Client: The target is an ImmA/IrrE family metallo-endopeptidase from Microbacterium: MNELDDMLEALGVRIEYSKQLPRDRDGEYIHDRRLIRLRAGMAERLHRSVLAHEVAHAVFADVPSMLGPVNAKQERRADEWAALRLITPDAYRRAEAIHGSHNGALAVELGVITRIVAAYQRILARIGDTVYVAPRMGGGQYHHSERVA

The starting nanobody, numbered sequentially, is: EVQLVESGGGLVQPGGSLRLSCAASGRIFSLNSMAWFRQAPGQEREFVAGIHLGLDITLYADSVRGRFTNSRDNSKNTLYLQMNSLRAEDTAVYYCAASESIEIDAILDVSDYKYWGQGTLVTVSS

In silico complex, binder last:
């Protein structure tokens, strides 16, 4: 992940591996310290996915909130940001042609964990089928959209 | 932190073509969308064409669909707008804009763009 390493260098963020992270997480980002902590010994797909997720927090300068909905939005944004960096449209299309909607198989094919596949799918669902919904509003001031494949 | 520089504007006859460029520099890794907006005298900036960088999806204003094409060169961090079949109503200052938002619908809205270039003038006149 040379691109992620370059981002971390530009942001002044360092990585520390630990066996002592709480059991409910494989990584965390601490903005006040510009530090990503990762669980030591993660397999490749998990490591790649967790690292990209934590880099997202660094890019957005995320800090914990007392408000649960704010934290939840930060986590969703981080997963979706990671998905956009780890999964290309061409790779996703090819994987889906082979494996259909089997998220476990998609995750293996794409080299990520299923949470990242699900995040990518949420992005696609919000687009809907842009080709099928454009133009959204007839006549006037509304923009039309078109998917370019 | 992000700088956008447009080029390629000029004077062209109706039916002609121009290719605009937008070179991005700085913290470009944080960007998730880029777009072209235009502003004619006395008018508000209007969306022309935009791209979601992660999904590689391009959106076009209805007035330019079929005539304008976005493309990009990732090695040069440059977004291009190929403008064909130009009309007098395409006369405007064209602005490149960029956003860190991952949302598709944010591409269309001028208010969602944090970074802007200085603009390049396109004049379509016989």
């Amino acid at each position: 992940m040379n691109e992620l390493d370059d981002m971390l260098e530009a942001l002044g963020v360092r990585i520390e591996y630990s066996k002592q992270l709480p059991r409910d997480r494989d990584g965390e980002y601490i903005h006040d310290r510009r530090l990503i902590r990762l669980r030591a010994g993660m397999a490749e797909r998990l490591h790649r996915s967790v690292l990209a997720h934590e880099v997202a927090h660094a890019v957005f300068a995320d800090v914990p909130s007392m408000l649960g909905p704010v934290n939840a939005k930060q986590e969703r944004r981080a997963d979706e940001w990671a998905a956009l960096r780890l999964i290309t449209p061409d790779a996703y299309r090819r994987a889906e042609a082979i494996h259909g909607s089997h998220n476990g198989a998609l995750a293996v094919e794409l080299g990520v964990i299923t949470r990242i596949v699900a995040a990518y799918q949420r992005i696609l669902a919000r687009i809907g089928d842009t080709v099928y919904v454009a133009p959204r509003m007839g006549g006037g001031q509304y923009h039309h959209s078109e998917r370019v494949a | 932190e992000v700088q956008l520089v447009e080029s390629g504007g000029g004077l062209v006859q109706p039916g002609g073509s121009l290719r605009l460029s937008c070179a991005a520099s700085g913290r470009i890794f944080s960007l998730n969308s880029m777009a072209w907006f235009r502003q004619a005298p006395g008018q508000e900036r209007e969306f022309v064409a935009g791209i979601h960088l992660g999904l590689d999806i391009t959106l076009y204003a209805d007035s330019v669909r079929g005539r304008f094409t976005n493309s990009r060169d990732n090695s040069k961090n440059t977004l291009y707008l190929q403008m064909n079949s130009l009309r007098a109503e395409d006369t405007a200052v064209y602005y490149c804009a960029a956003s860190e938002s991952i949302e598709i619908d944010a591409i269309l809205d001028v208010s969602d763009y944090k970074y802007w270039g200085q603009g390049t003038l396109v004049t379509v006149s016989s």

Consultant: None of these binders has been made or assayed, so all structures and binding effects are predictions.

Client: What does F29V/I57D/I102V do?

Consultant: It is predicted to be strongly deleterious. In the parent, CDR1's Phe29 rests on target Met7, Ala10, Leu11 and Val59, CDR2's Ile57 on Ile127, and CDR3's Ile102 on Glu80 and Leu84. The variant has no reliable pose, so the cause is uncertain.

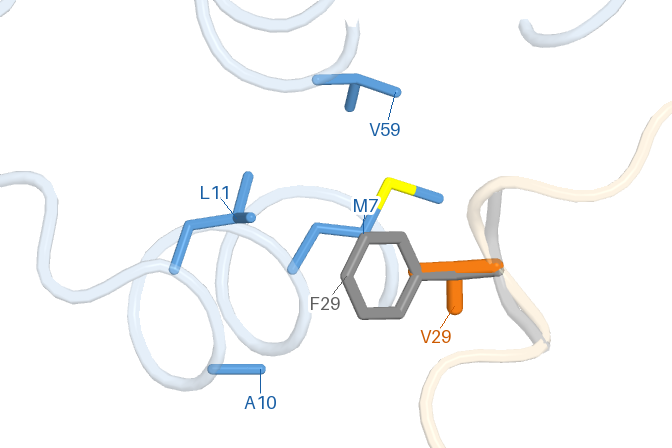
F29V overlaid on the parent's pose near Met7 and Leu11, with the old side chain gray, the new orange and target residues blue. In every panel, a dashed line is a polar contact in that particular model; only those that persist from model to model count as bonds in the text.

Client: And F29Y/L31Y/L59F?

Consultant: Predicted affinity decreases. Tyr29 keeps target Met7 and Ala10 but loses Leu11, Val59 and a backbone hydrogen bond to Arg85; its hydroxyl may suit that greasy patch poorly. Position 31 still only grazes Arg85, while CDR2's Phe59 reaches target Val131.

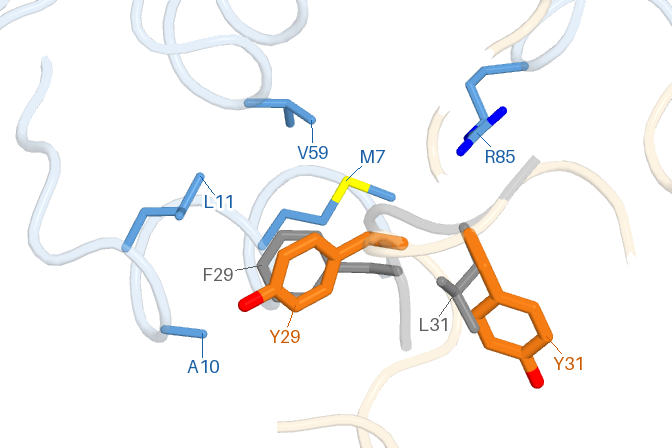
F29Y/L31Y with target Met7, Ala10, Leu11, Val59 and Arg85.

Client: What about I104V/D105K in CDR3?

Consultant: This variant is predicted to bind much more tightly and becomes the parent. Val104 retains target Ile127, and Lys105 reaches Thr130, where aspartate had no stable contact. The binder shifts, adding a backbone hydrogen bond from Leu31 to target Arg85 and packing Ile102 against Trp81 and Ile123. Either mutation could be responsible.

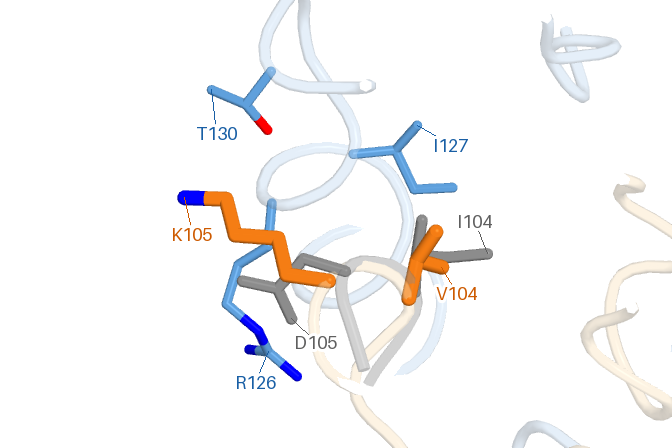
I104V/D105K with target Arg126, Ile127 and Thr130.

Client: How does L59F/L108V fare?

Consultant: It is expected to hurt. Position 59 trades target Val131 for His144, and CDR3's Val108 picks up Tyr142. The accompanying shift breaks Leu31's bond to target Arg85 and Ile102's contact with Ile123, perhaps outweighing those gains.

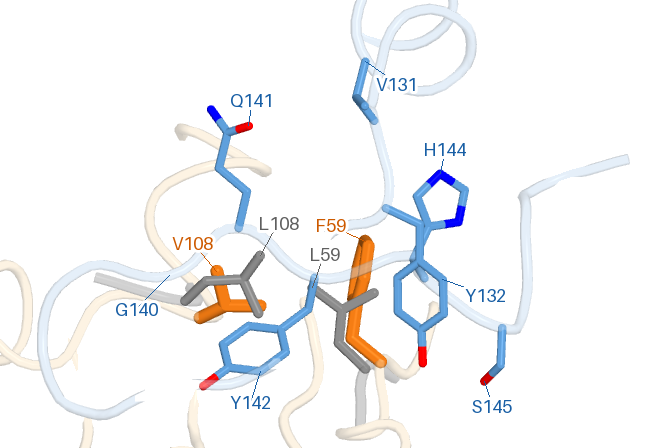
L59F/L108V with target Val131, Tyr142 and His144.

Client: And L31F/I57V?

Consultant: The variant is predicted to bind more weakly. Phe31 lacks the backbone bond to target Arg85, and the shorter Val57 only brushes Ile127 and Ser145, which isoleucine packed against. Binder Ile102 again loses target Ile123.

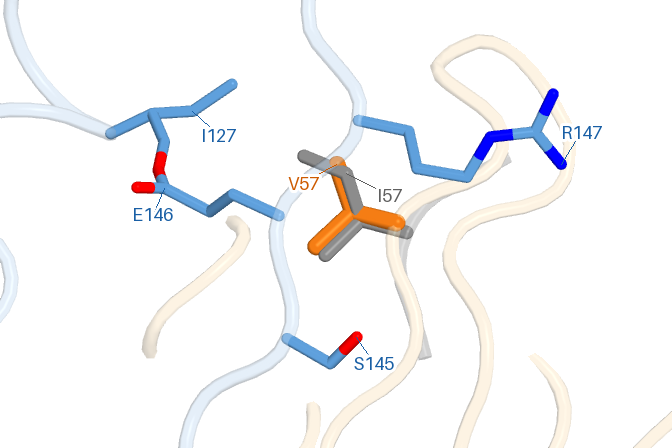
I57V with target Ile127 and Ser145.

Client: What happens with R27N/F29L in CDR1?

Consultant: The pair is predicted to be neutral, so the parent stays. Asn27 hydrogen-bonds to target Val59's backbone, which arginine only skimmed. Leu29 loses Ala10 but holds Met7, Leu11 and Val59, and its backbone bonds to Trp81 as well as Arg85. An aromatic ring seems dispensable in this combination.

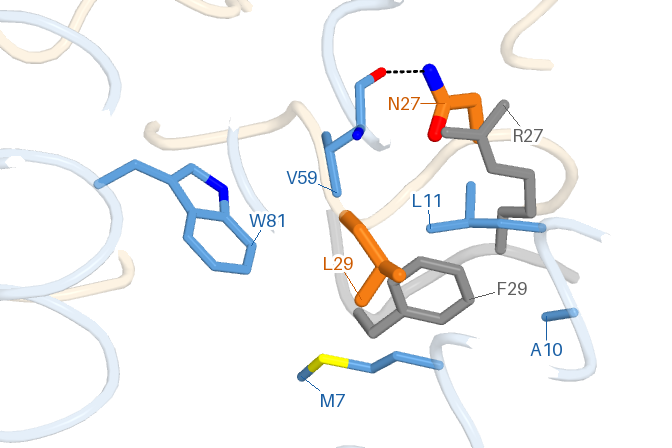
R27N/F29L with target Met7, Leu11, Val59 and Trp81.

Client: And R27Y/F29Y/L55F?

Consultant: Predicted affinity decreases sharply. Tyr27 settles on target Ala10 and Leu11, while Tyr29 swings toward Glu3 and Asp6, hydrogen-bonding to the latter and keeping only Met7 from its old patch. CDR2's Phe55 adds target Ile123 and Leu124 to leucine's Leu84, Tyr120 and Ile127, evidently without compensating.

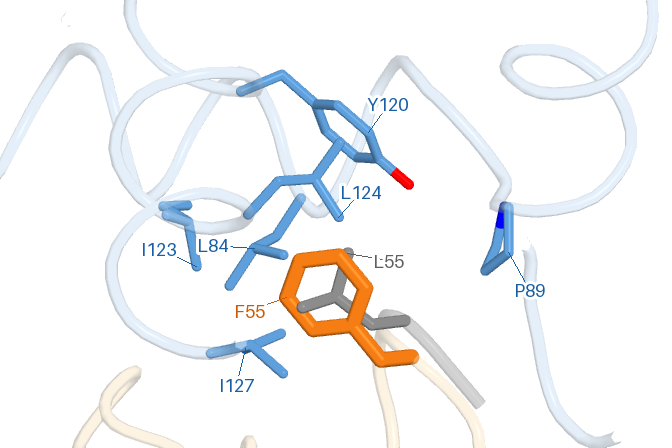
L55F with target Leu84, Tyr120, Ile123, Leu124 and Ile127.

Client: What does I102T/E103D do?

Consultant: It is predicted to be beneficial and is carried forward. Thr102 gives up target Trp81 but still packs on Glu80, Leu84 and Ile123, and now hydrogen-bonds to Glu80 and Arg126. A hydroxyl plus a methyl plausibly suits this partly charged, partly greasy site. Asp103 preserves the salt bridge to target Arg126, though it remains near the like-charged Glu80.

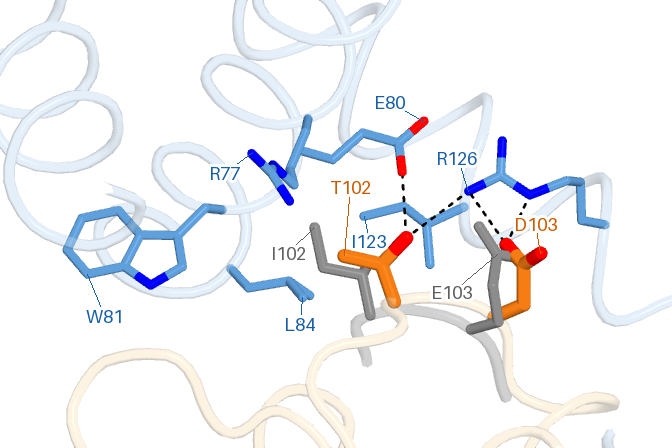
I102T/E103D with target Glu80, Leu84, Ile123 and Arg126.

Client: How about F29L/G54S?

Consultant: This is expected to hurt considerably. Leu29 holds only target Met7 and Leu11, losing Ala10, Val59 and both backbone bonds. CDR2's Ser54 gains Leu84 packing and an Arg85 hydrogen bond, but binder Leu31 and Thr102 lose their bonds to Arg85 and Arg126. Since leucine was tolerated earlier, serine may be displacing the loops, though the parent differs too.

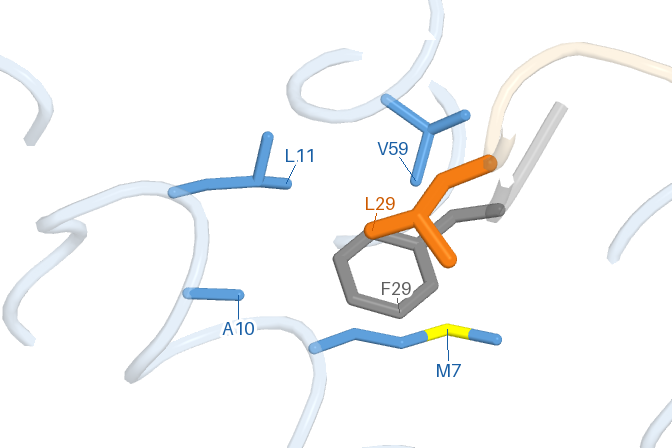
F29L with target Met7, Ala10, Leu11 and Val59.

Client: And L108A/D112A/Y113Q in CDR3?

Consultant: Predicted affinity increases, making this the parent. Position 108 loses its contact with target Ala149, and positions 112 and 113 have no lasting target contact before or after. The pose moves, but the contacts don't explain the gain.

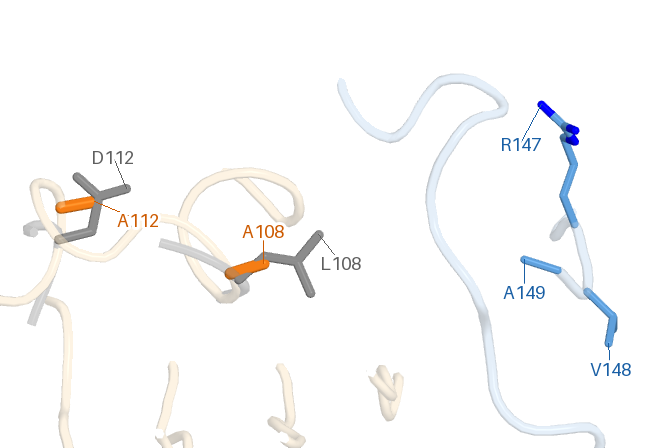
L108A/D112A with target Arg147, Val148 and Ala149.

Client: What about H52I/E100A?

Consultant: The variant is predicted to bind far more weakly. CDR2's position 52 leaves target Leu84 for Ile127, while CDR3's position 100 stays on Phe60. Binder Thr102 loses its packing on target Glu80 and Leu84, and Asp103 on Arg126, suggesting that the shift unseats CDR3.

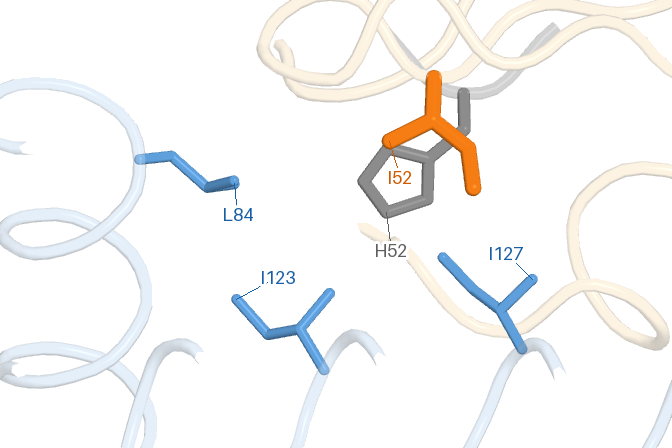
H52I with target Leu84, Ile123 and Ile127.

Client: And L31D/I57D/L59I?

Consultant: It is predicted to be highly deleterious, and no dependable pose emerges. In the parent, Leu31's backbone bonds to target Arg85, Ile57 lies on Val133, and Leu59 skims Val131 and Tyr132. Both variants carrying Asp57 lack a clear pose, hinting that charge suits its nonpolar surroundings poorly, but neither isolates it.

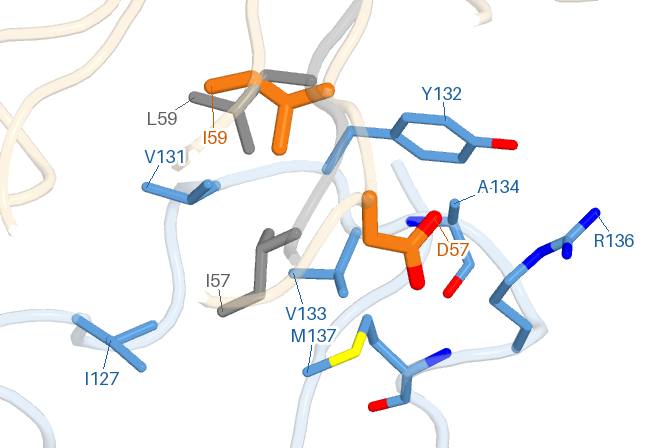
I57D/L59I overlaid on the parent's pose near target Val131, Tyr132 and Val133.

Client: How does N32L/L55F/E100P do?

Consultant: Expect it to hurt substantially. CDR1's Leu32 packs on target Trp81 and Leu84 but cannot make asparagine's hydrogen bond to Arg85, and Leu31's bond there disappears too. Phe55 adds target Ile123 and Ile127, while Pro100 loosens from Phe60 and Phe29 from Leu11. Extra hydrophobic contact apparently cannot offset these losses.

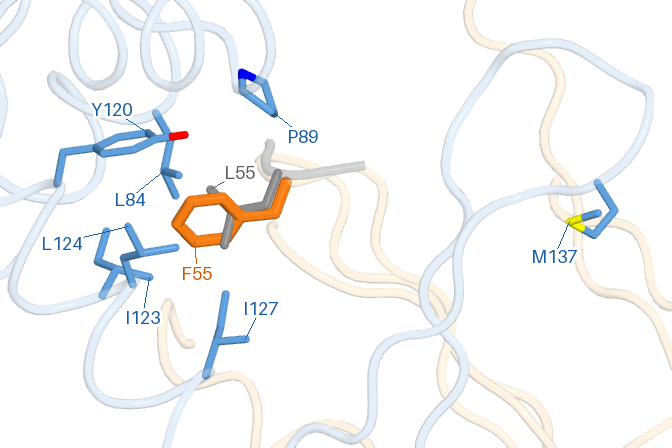
L55F with target Leu84, Tyr120, Ile123, Leu124 and Ile127.

Client: And T102S/D103A?

Consultant: Predicted affinity decreases markedly. Ser102 keeps the hydrogen bonds to target Glu80 and Arg126 but, lacking threonine's methyl, loses Leu84. Ala103 hardly reaches Arg126 and removes a complementary charge. Either loss could matter.

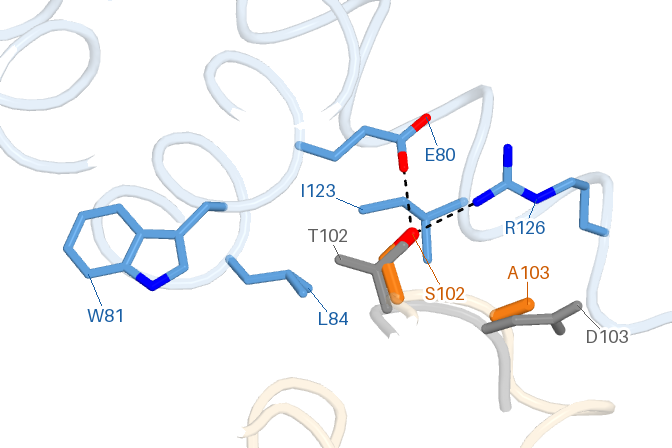
T102S/D103A with target Glu80, Leu84 and Arg126.

Client: What does T58M/T102H/K105H do?

Consultant: This variant is predicted to bind much more weakly. His102 also keeps both hydrogen bonds while losing target Leu84, and binder Phe29 slips off Leu11. CDR2's position 58 and CDR3's position 105 touch the target only lightly before and after.

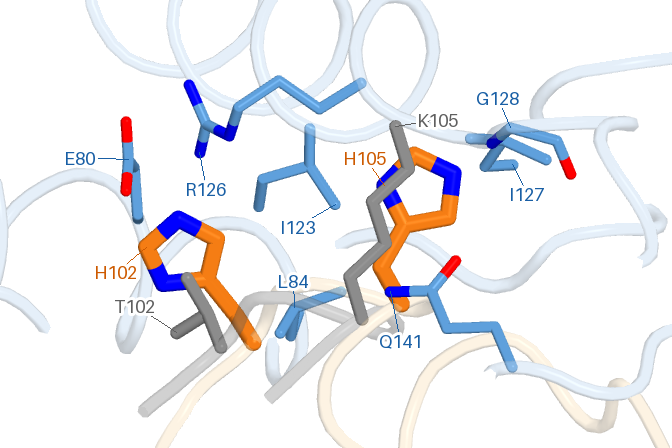
T102H/K105H with target Glu80, Leu84, Arg126 and Ile127.

Client: And I57P/T102S?

Consultant: The pair is predicted to be very deleterious. Pro57 retains little of isoleucine's contact with target Val133. Ser102 still hydrogen-bonds to Glu80 and Arg126 but packs only on Ile123, again suggesting that those bonds alone are insufficient.

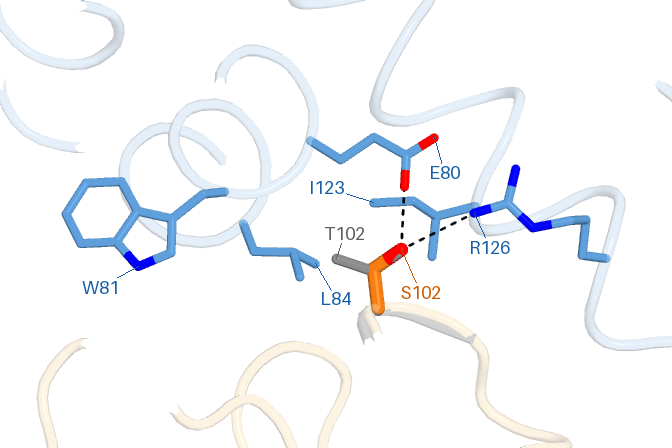
T102S with target Glu80, Leu84, Ile123 and Arg126.

Client: How about T58S/L59R?

Consultant: Predicted affinity is essentially unchanged, and the parent stays. Position 58 remains peripheral, grazing target Tyr132 instead of Ala134. Arg59 swaps faint contacts with Val131 and Tyr132 for a salt bridge to Glu146, whose benefit may be offset by the cost of shedding water.

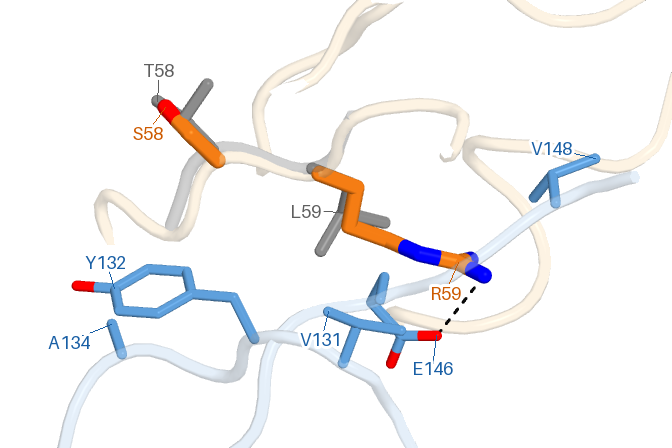
T58S/L59R with target Tyr132, Ala134 and Glu146.

Client: And T102V/D103T?

Consultant: It is expected to hurt greatly. The binder adopts a different pose, with Val102 on target Leu8, Ile15 and Leu51, its backbone bonded to Asp5, and Thr103 on Met1. Removing both the hydroxyl and the charge probably undermines the hold on Glu80 and Arg126.

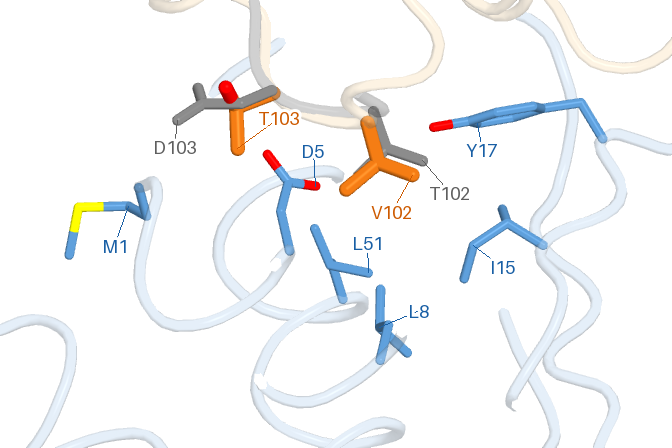
T102V/D103T near target Met1, Asp5, Leu8, Ile15 and Leu51, with the parent overlaid on the new pose.

Client: Which design is best overall?

Consultant: The one carrying I102T/E103D/I104V/D105K/L108A/D112A/Y113Q, all in CDR3. It has a confidently modelled interface and is predicted to bind far more tightly than the starting nanobody.

Its sequence is: EVQLVESGGGLVQPGGSLRLSCAASGRIFSLNSMAWFRQAPGQEREFVAGIHLGLDITLYADSVRGRFTNSRDNSKNTLYLQMNSLRAEDTAVYYCAASESTDVKAIADVSAQKYWGQGTLVTVSS

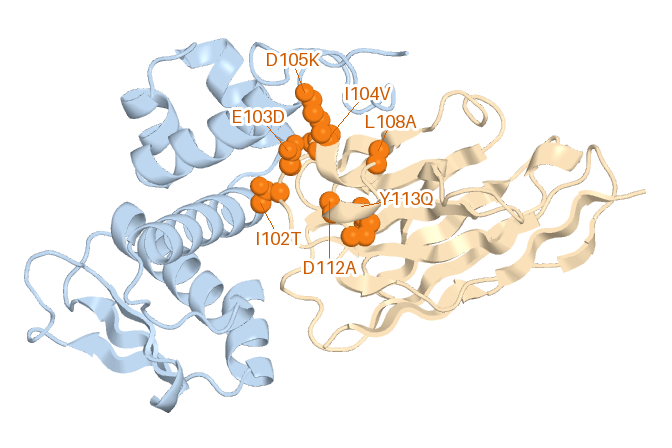
The final complex, with the target pale blue, the binder pale orange and mutated side chains as orange spheres.

Client: What does this target want from a binder?

Consultant: The predictions favor hydrophobic packing on its helices, secured by hydrogen bonds. In CDR1, that means Phe29 covering target Met7, Ala10, Leu11 and Val59, with Asn32 and the backbones of 29 and 31 holding Arg85. In CDR2, they favor His52 on target Leu84, Leu55 on Leu84, Tyr120 and Leu124, and Ile57 on Val133.

In CDR3, they favor Thr102, which both bonds to target Glu80 and Arg126 and packs on Leu84, followed by an acidic residue beside Arg126 and Val104 on Ile127. Lys105, Ala108, Ala112 and Gln113 accompany predicted gains despite little final contact.

They disfavor variants with tyrosine at 29, phenylalanine at 55 or 59, aspartate at 57, or replacements for Thr102, and those that break bonds to target Arg85. Because the mutations come in groups, these single-position preferences remain inferences.